Antibody variants against a DUF2190 family protein from Comamonas

Target, the Comamonas DUF2190 family protein: MANKFYPKGAQKLLSGAINFSADTIKAVLVPAAYVYSDTHEFLSDLGAVVGAAVELQNKVVTGGVFDADDISFGAVAAGSTVKAIALFKDTGSAATSPLLAYYDVVTGFPFSTNGSEVSTPWSDGPAKILSLV

Starting antibody Fv, with heavy and light chains each numbered sequentially: VH: QVQLQQSGPRLVRPSQTLSLTCAISGDSISSEGILWSWIRQSPSRGLEWLGRTVVYEDVRNDYAVSVKSRITVNPDTSRNQFTLQLNSVTPEDTALYYCARIKETSETFSEYIDYWGQGTLVTVSS VL: QSALTQPASVSGSPGQSITISCTGTSSDVGGLSYVSWYQQHPDKAPKVLLYENSKRPSGVSSRFSGSKSGNTASLTISGLQAEDQADYHCSSFLPGSTFVFGGGTKLTVL

Computed backbone of the complex, before any changes:
């Protein structure tokens, strides 16, 4: 999994504006049409997403490593191609919700949605979901 | 009960600035998942979205391309209201202007208009 | 900002079902865009009937239903009533983008 902090999200993390333990952190499926840019800062910069956002539960921050429960996006309507997962802090609006991380090297990605459940288990490796070390 | 009360002049001369105010009652301009918008309606163009502002943690504005060089939407959190300023108006800006509340869905981030102001007919004429 | 295409007028009799179309492109109605529908009686502000293609806000009759296929969205009104006589507007919203409205459809109940 190619872990890539959005630079503006990393800036907010380093300045103390983001607290992975206390803040509401969500994941979305990113459609094939999206083109990653280092200048992207807020969820609205993604444009459309595939399916609904899912909140990460039972978050753990230990020794510079972030982990949480595996998530399911539920049944996702057919007709989209998904190429990535993005993490963001939910502030109540896509226009003000900071983008945090982008994952485009995920087992089984890219894939086409077919109406079936989409689940994405987080890595069990030492970096877990996200690592600063 | 959310109410949007509009005020402002109904006649504006060409080349001047159109200014309208929308006062919010029954809600806060800073409410989570809520954006505030101006929309106009004319016989020749129908409904036309002009722009929106969101005031949650930070102020963010988006404007329609057709008016982007002339428009400003200003929130005023202390008065719980927001304004439209449209510069350099022409008779083609004659329309019925609405302020509106936009609700954003938390799961898909789609936006729709769930409350409209009463409308202000603005005539641009010399 | 291209306008969405709606028929200028439609008509029906009380008790019938009618459908109003809203056609755009893959960048505004199709794909991951969301369509909303608004009802506007004469001299009144519009009010929302449907959002996210087919969802009804609280207080909107189940006689109003919506669907989307390809680049065309549809509003269906079943059990047509005299009070349904109004203008109907579609709009599309692509997250991260702007709103686009259709030209509007005048529904006449005969």
């Amino acid at each position: 999994m190619a872990n890539k902090f959005y630079p503006k999200g990393a800036q907010k993390l380093l300045s103390g504006a983001i607290n992975f333990s206390a803040d509401t952190i969500k994941a979305v499926l990113v459609p094939a049409a999206y083109v990653y840019s280092d200048t992207h800062e807020f969820l609205s910069d993604l444009g459309a997403v595939v399916g609904a956002a899912v909140e990460l539960q039972n978050k753990v921050v230990t020794g510079g490593v972030f982990d949480a429960d595996d998530i399911s996006f539920g049944a996702v309507a057919a007709g989209s191609t998904v190429k990535a997962i993005a993490l963001f802090k939910d502030t109540g609006s896509a226009a003000t919700s900071p983008l945090l991380a982008y994952y485009d090297v995920v087992t089984g990605f890219p894939f086409s949605t077919n109406g079936s459940e989409v689940s994405t288990p987080w890595s069990d490796g030492p970096a877990k979901i996200l690592s600063l070390v | 009960q959310v109410q949007l009360q509009q005020s402002g002049p109904r006649l504006v001369r060409p080349s001047q600035t159109l200014s309208l105010t929308c006062a919010i009652s029954g809600d806060s301009i800073s409410s989570e998942g809520i954006l505030w918008s101006w929309i106009r309606q004319s016989p020749s163009r129908g409904l036309e979205w002009l722009g929106r502002t969101v005031v949650y943690e930070d102020v963010r504005n988006d404007y329609a391309v057709s008016v982007k060089s002339r428009i400003t939407v200003n929130p005023d959190t202390s008065r719980n209201q927001f304004t439209l300023q449209l510069n350099s108006v022409t008779p083609e800006d004659t329309a019925l202007y609405y302020c509106a509340r936009i609700k954003e869905t938390s799961e898909t981030f789609s936006e729709y208009i769930d409350y409209w102001g009463q409308g202000t007919l603005v005539t641009v004429s010399s | 900002q291209s306008a969405l295409t709606q028929p200028a007028s439609v008509s029906g009799s009380p008790g019938q079902s009618i459908t109003i179309s809203c056609t755009g492109t893959s960048s505004d109605v199709g794909g991951l865009s969301y369509v909303s529908w608004y009802q506007q009686h004469p001299d009144k502000a519009p009010k929302v009937l449907l959002y996210e293609n087919s969802k009804r806000p609280s207080g909107v009759s189940s006689r109003f239903s919506g669907s989307k296929s390809g680049n065309t969205a549809s509003l269906t009104i079943s059990g047509l009533q005299a009070e349904d006589q109004a203008d109907y507007h579609c709009s599309s919203f692509l997250p991260g983008s702007t709103f686009v409205f259709g030209g509007g459809t005048k529904l006449t109940v005969l």

All structures and binding outcomes here are computed predictions, and none has been measured in an assay.

Variant 1. Swapping heavy Gly33 to Lys and heavy Glu107 to Ile decreases the binder's predicted affinity for the target. In the starting design both residues make backbone-to-backbone hydrogen bonds, Gly33 in CDR-H1 with target Gly92, and Glu107 in CDR-H3 with target Ala53. The variant cannot be placed reliably on the target, and this pairing alone does not say which swap is responsible.

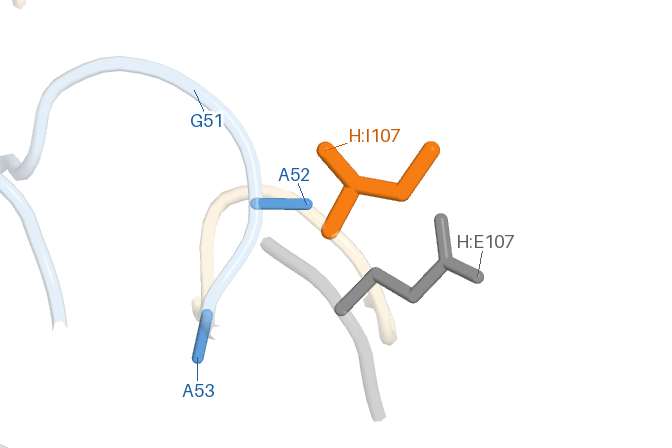
Heavy Glu107 to Ile near target Gly51, Ala52 and Ala53, with the old side chain gray, the new one orange and target residues blue. These views use one predicted model apiece and draw its polar contacts as dashes; a bond that most other predictions lack is treated as absent in the text.

Variant 2. The binder bearing heavy Gly33 to Gln and heavy Glu104 to Tyr is predicted to stick far worse than the starting design. Glu104, in CDR-H3, hydrogen-bonds to target Ser93 and the backbone of target Ala94. A bulky ring may be unable to replace the carboxylate there, but the pose is uncertain and the two swaps are not separated.

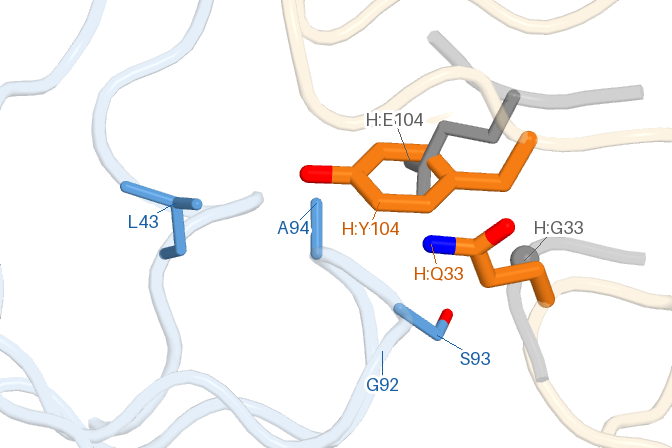
Heavy Glu104 to Tyr and heavy Gly33 to Gln, with target Leu43, Gly92, Ser93 and Ala94.

Variant 3. For heavy Glu107 to Ile alone, predicted binding is much lower than at the start. No dependable pose emerges. The original bond to target Ala53 uses only backbone atoms, so it does not directly explain the loss. One possibility is that isoleucine, which branches close to the backbone, disfavors the loop shape that presents this bond.

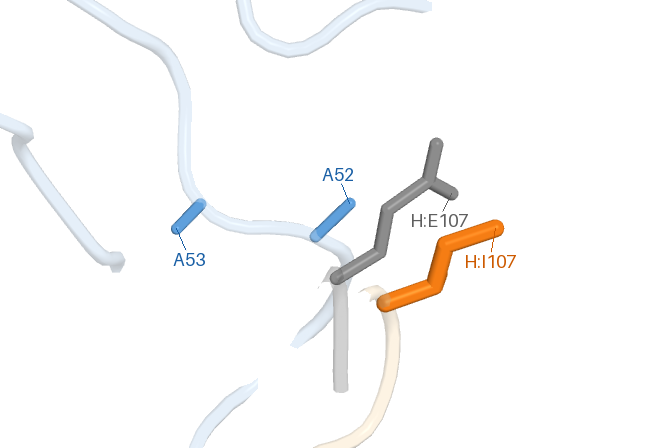
Heavy Glu107 to Ile, with target Ala52 and Ala53.

Variant 4. The heavy Thr108 to Ile variant's modelled grip is far looser than before. This CDR-H3 threonine only grazes target Gly51, and the variant's placement is unresolved, so contacts offer little explanation. Trading a hydroxyl for a larger nonpolar group may disturb the loop. The starting design remains the best so far.

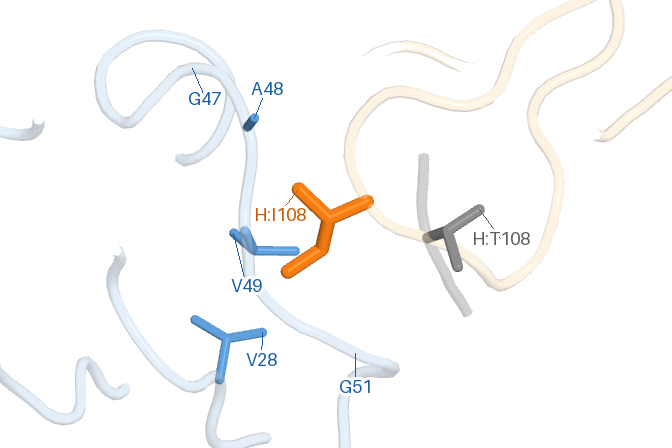
Heavy Thr108 to Ile, laid onto the earlier design's pose, with target Val28, Gly47, Ala48, Val49 and Gly51.

Variant 5. With only heavy Gly33 to Lys in place, predicted binding rises. Where glycine bonded to target Gly92 alone, lysine hydrogen-bonds to that residue's backbone and uses its own backbone to bond to target Ser93. The pose also shifts. Heavy Arg52 gains a hydrogen bond to target Ser44, heavy Tyr56 gains one to the backbone of target Thr91, and heavy Val54 settles against target Ala95. These gains appear to outweigh the contacts that light Leu32 and Pro95 lose with target Ala48. The swap is carried forward, and the result points to Ile107 as the liability in variant 1.

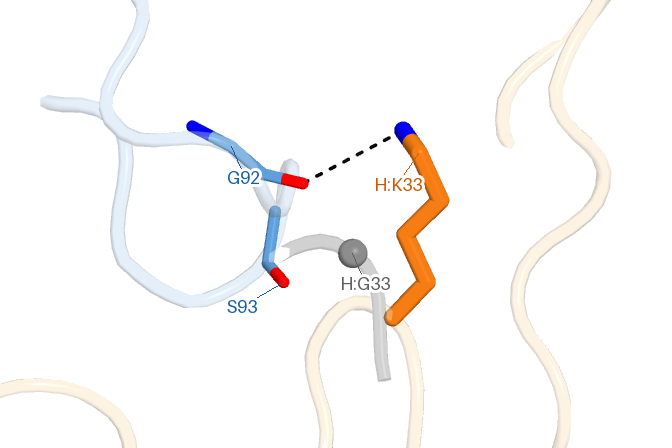
Heavy Gly33 to Lys, with target Gly92 and Ser93.

Variant 6. The light Pro95 to Arg variant's engagement is expected to fade relative to the best design so far. In the shifted pose, this CDR-L3 proline rests against target Tyr34 and Leu46, whereas arginine lies on target Leu46 and Gly47. Hydrogen bonds from heavy Arg52 to target Ser44 and from heavy Thr108 to target Val49 also disappear. A compact ring probably suits this hydrophobic patch better than a long charged chain, and proline stays.

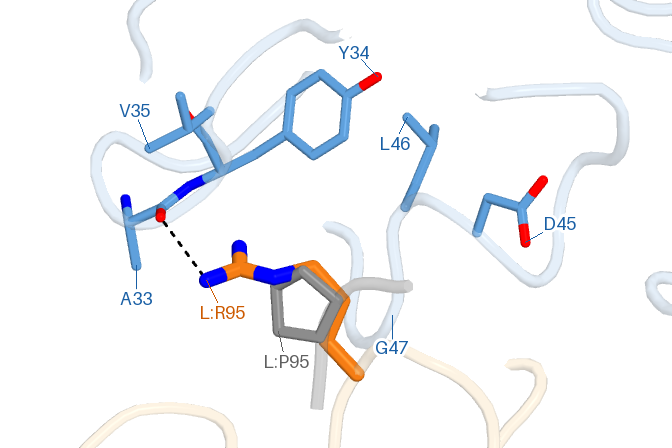
Light Pro95 to Arg, with target residues including Tyr34, Leu46 and Gly47.

Variant 7. Within the binder, the heavy Glu107 to Arg swap decreases computed affinity. Either side chain only brushes target Gly51 and Ala52, but heavy Arg52, Tyr56 and Thr108 lose hydrogen bonds to the target. The cost therefore seems indirect, perhaps arising through loop shape, as proposed for isoleucine. Glutamate is retained.

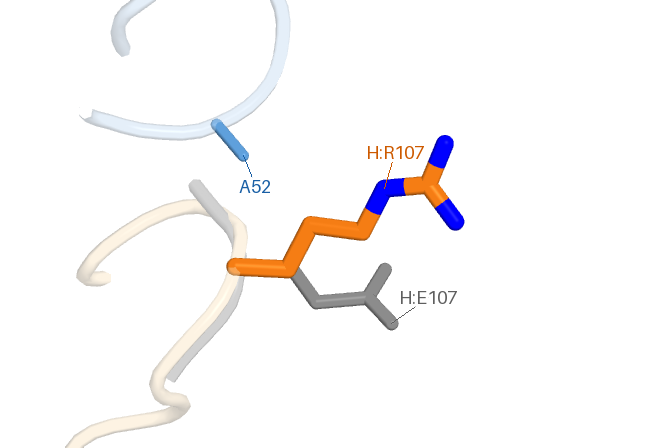
Heavy Glu107 to Arg, beside target Ala52.

Variant 8. The binder bearing light Ser33 to Leu is predicted to stick better than the best design so far. This CDR-L1 serine has no lasting contact with the target, while leucine reaches target Pro31 and Ala48. Both are nonpolar, so the gain plausibly comes from burying surface that the short, polar serine leaves uncovered. Leucine joins heavy Lys33 in the design.

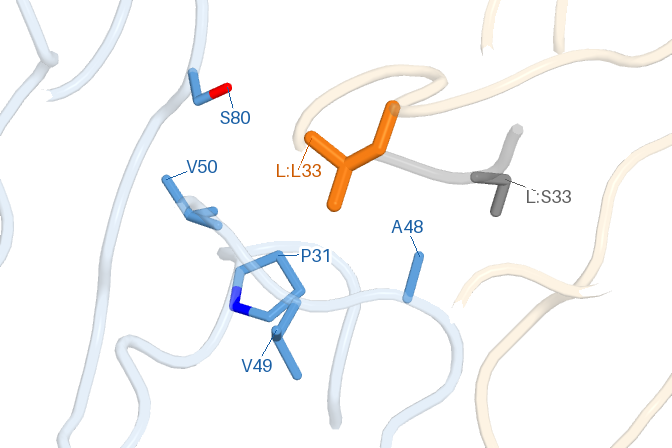
Light Ser33 to Leu, with target Pro31, Ala48, Val49, Val50 and Ser80.

Variant 9. For heavy Glu104 to Arg together with light Pro95 to His, modelled binding is much lower. Arginine gives up the glutamate's packing against target Ser93 and Ala94 and its bond to the Ala94 backbone. Histidine leaves target Tyr34 and Leu46 and merely skims target Ala33. The binder moves, and heavy Glu32 and Lys33 lose their hold around target Gly92. Each swap removes contacts, so either could be at fault, and neither is kept.

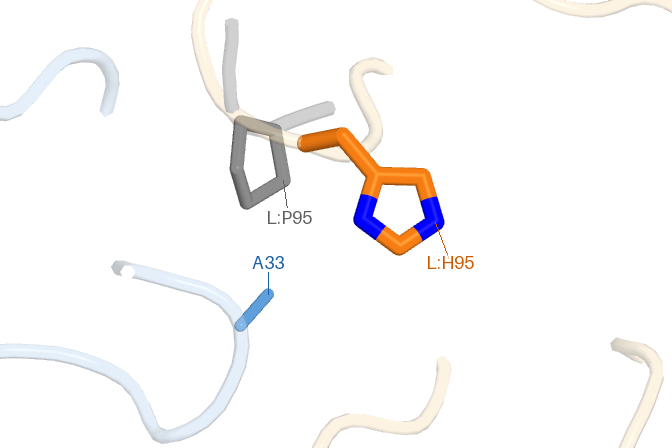
Light Pro95 to His near target Ala33, with the old binder laid onto the new pose.

Variant 10. With heavy Asp58 to Glu and heavy Ser110 to Val, the predicted grip is tighter than before. In CDR-H2, aspartate scarcely reaches target Thr96, while the longer glutamate lies against target Phe42, although it also nears the like-charged target Glu41. In CDR-H3, valine turns a glancing contact with target Ala48 into nonpolar packing. Either or both may supply the gain, and they go forward together.

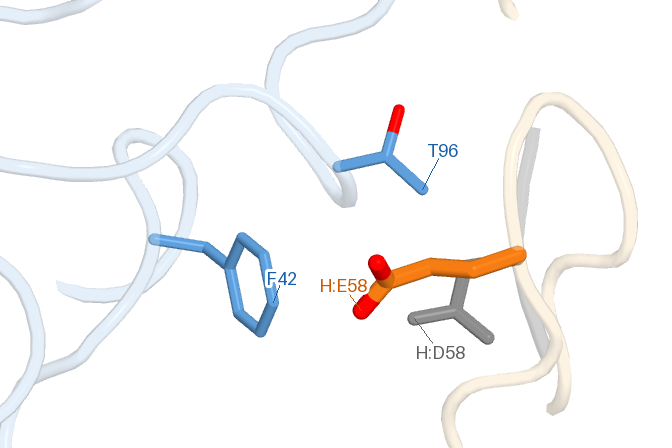
Heavy Asp58 to Glu, with target Phe42 and Thr96.

Variant 11. With heavy Arg60 to Leu and light Phe93 to Asn in place, computed binding falls. Arg60, in CDR-H2, forms a salt bridge with target Asp45 and hydrogen-bonds to target Ser44 and the Ala95 backbone. Leucine preserves packing against target Phe42 and meets target Thr96, but cannot make those polar links. In CDR-L3, asparagine keeps the phenylalanine's contact with target Gly47 but loses Ser44, and heavy Val110 comes away from target Ala48. The cost cannot be assigned to one swap, and both are dropped.

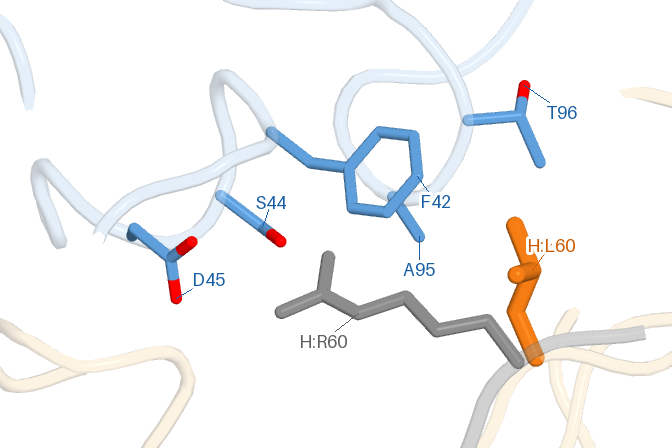
Heavy Arg60 to Leu, with target Phe42, Ser44, Asp45, Ala95 and Thr96.

Variant 12. The heavy Ile113 to Phe variant's engagement is expected to intensify. Neither residue at this CDR-H3 position touches the target consistently, so contacts do not explain the result. The ring might support the loop from within the antibody, though that is conjecture. Phenylalanine is carried forward.

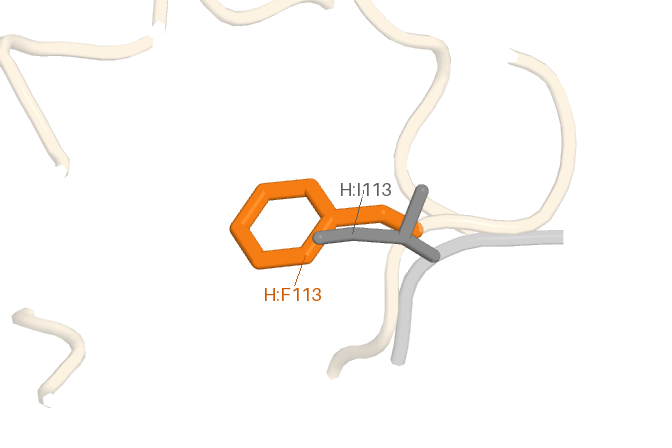
Heavy Ile113 to Phe, with no target residue close enough to be drawn.

Variant 13. The heavy Val54 to Leu swap decreases predicted affinity. Both side chains sit in CDR-H2 against target Ala95 and Thr96. Nearby, target Ser93 loses its hydrogen bond with the heavy Lys33 backbone and gains one with heavy Glu104. The larger leucine may nudge an already snug fit, and valine stays.

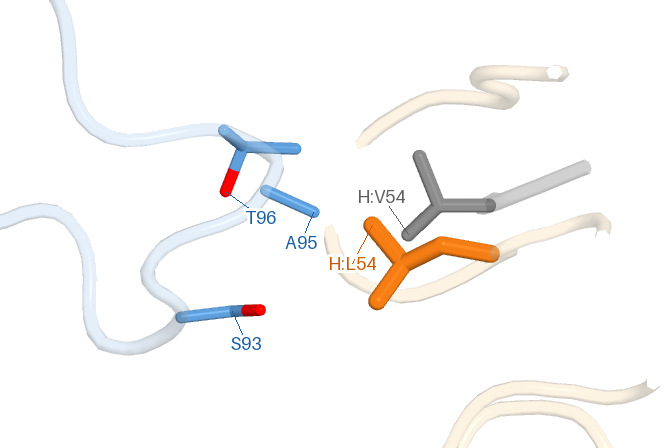
Heavy Val54 to Leu, with target Ser93, Ala95 and Thr96.

Variant 14. The binder bearing heavy Glu111 to Met is predicted to stick worse than the best design so far. This CDR-H3 glutamate lightly touches target Ser44 and Ala95, and methionine adds only a faint contact with target Ala94. Target Ser93 switches partners as in variant 13, and heavy Arg60 loses its links to target Ser44 and Asp45. The negative charge may help position that arginine. The swap is not kept.

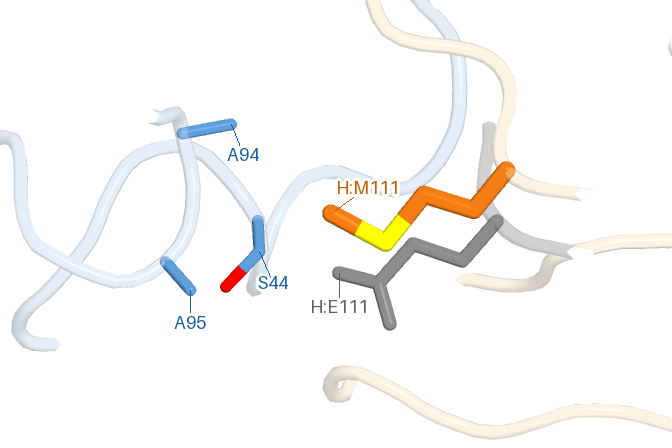
Heavy Glu111 to Met, with target Ser44, Ala94 and Ala95.

The best design overall is variant 12, which has a confidently modelled interface and is predicted to bind far better than the start. It carries heavy Gly33 to Lys, Asp58 to Glu, Ser110 to Val and Ile113 to Phe, plus light Ser33 to Leu.

Its sequence: VH: QVQLQQSGPRLVRPSQTLSLTCAISGDSISSEKILWSWIRQSPSRGLEWLGRTVVYEEVRNDYAVSVKSRITVNPDTSRNQFTLQLNSVTPEDTALYYCARIKETSETFVEYFDYWGQGTLVTVSS VL: QSALTQPASVSGSPGQSITISCTGTSSDVGGLLYVSWYQQHPDKAPKVLLYENSKRPSGVSSRFSGSKSGNTASLTISGLQAEDQADYHCSSFLPGSTFVFGGGTKLTVL

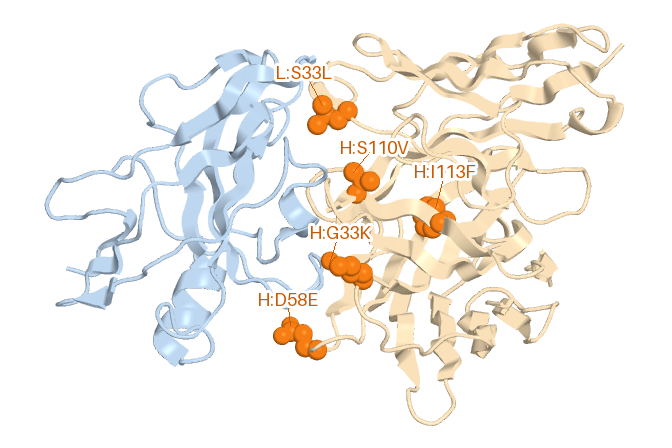
The whole final complex, with the target pale blue, the binder pale orange and side chains that differ from the start as orange spheres.

Along the target loop from Thr91 to Thr96, the predictions favor hydrogen-bonding partners, namely heavy Lys33, Tyr56 and Glu104, with a compact valine at heavy 54. At target Ser44 and Asp45 they favor positive or polar groups, supplied by heavy Arg52, heavy Arg60 and light Ser97. Nonpolar patches take nonpolar partners: light Leu33 and heavy Val110 around target Ala48, light Pro95 on target Tyr34 and Leu46, and heavy Phe109, which is never varied, on target Leu43 and Val49.

The predictions also favor heavy Glu107, Thr108, Glu111 and Phe113, although these side chains have little or no direct hold on the target. They argue against isoleucine at heavy 107 or 108, arginine at heavy 107 or light 95, leucine at heavy 54 and methionine at heavy 111. Replacing heavy Arg60, heavy Glu104 or light Phe93 also looks unfavorable, though that evidence comes only from paired swaps.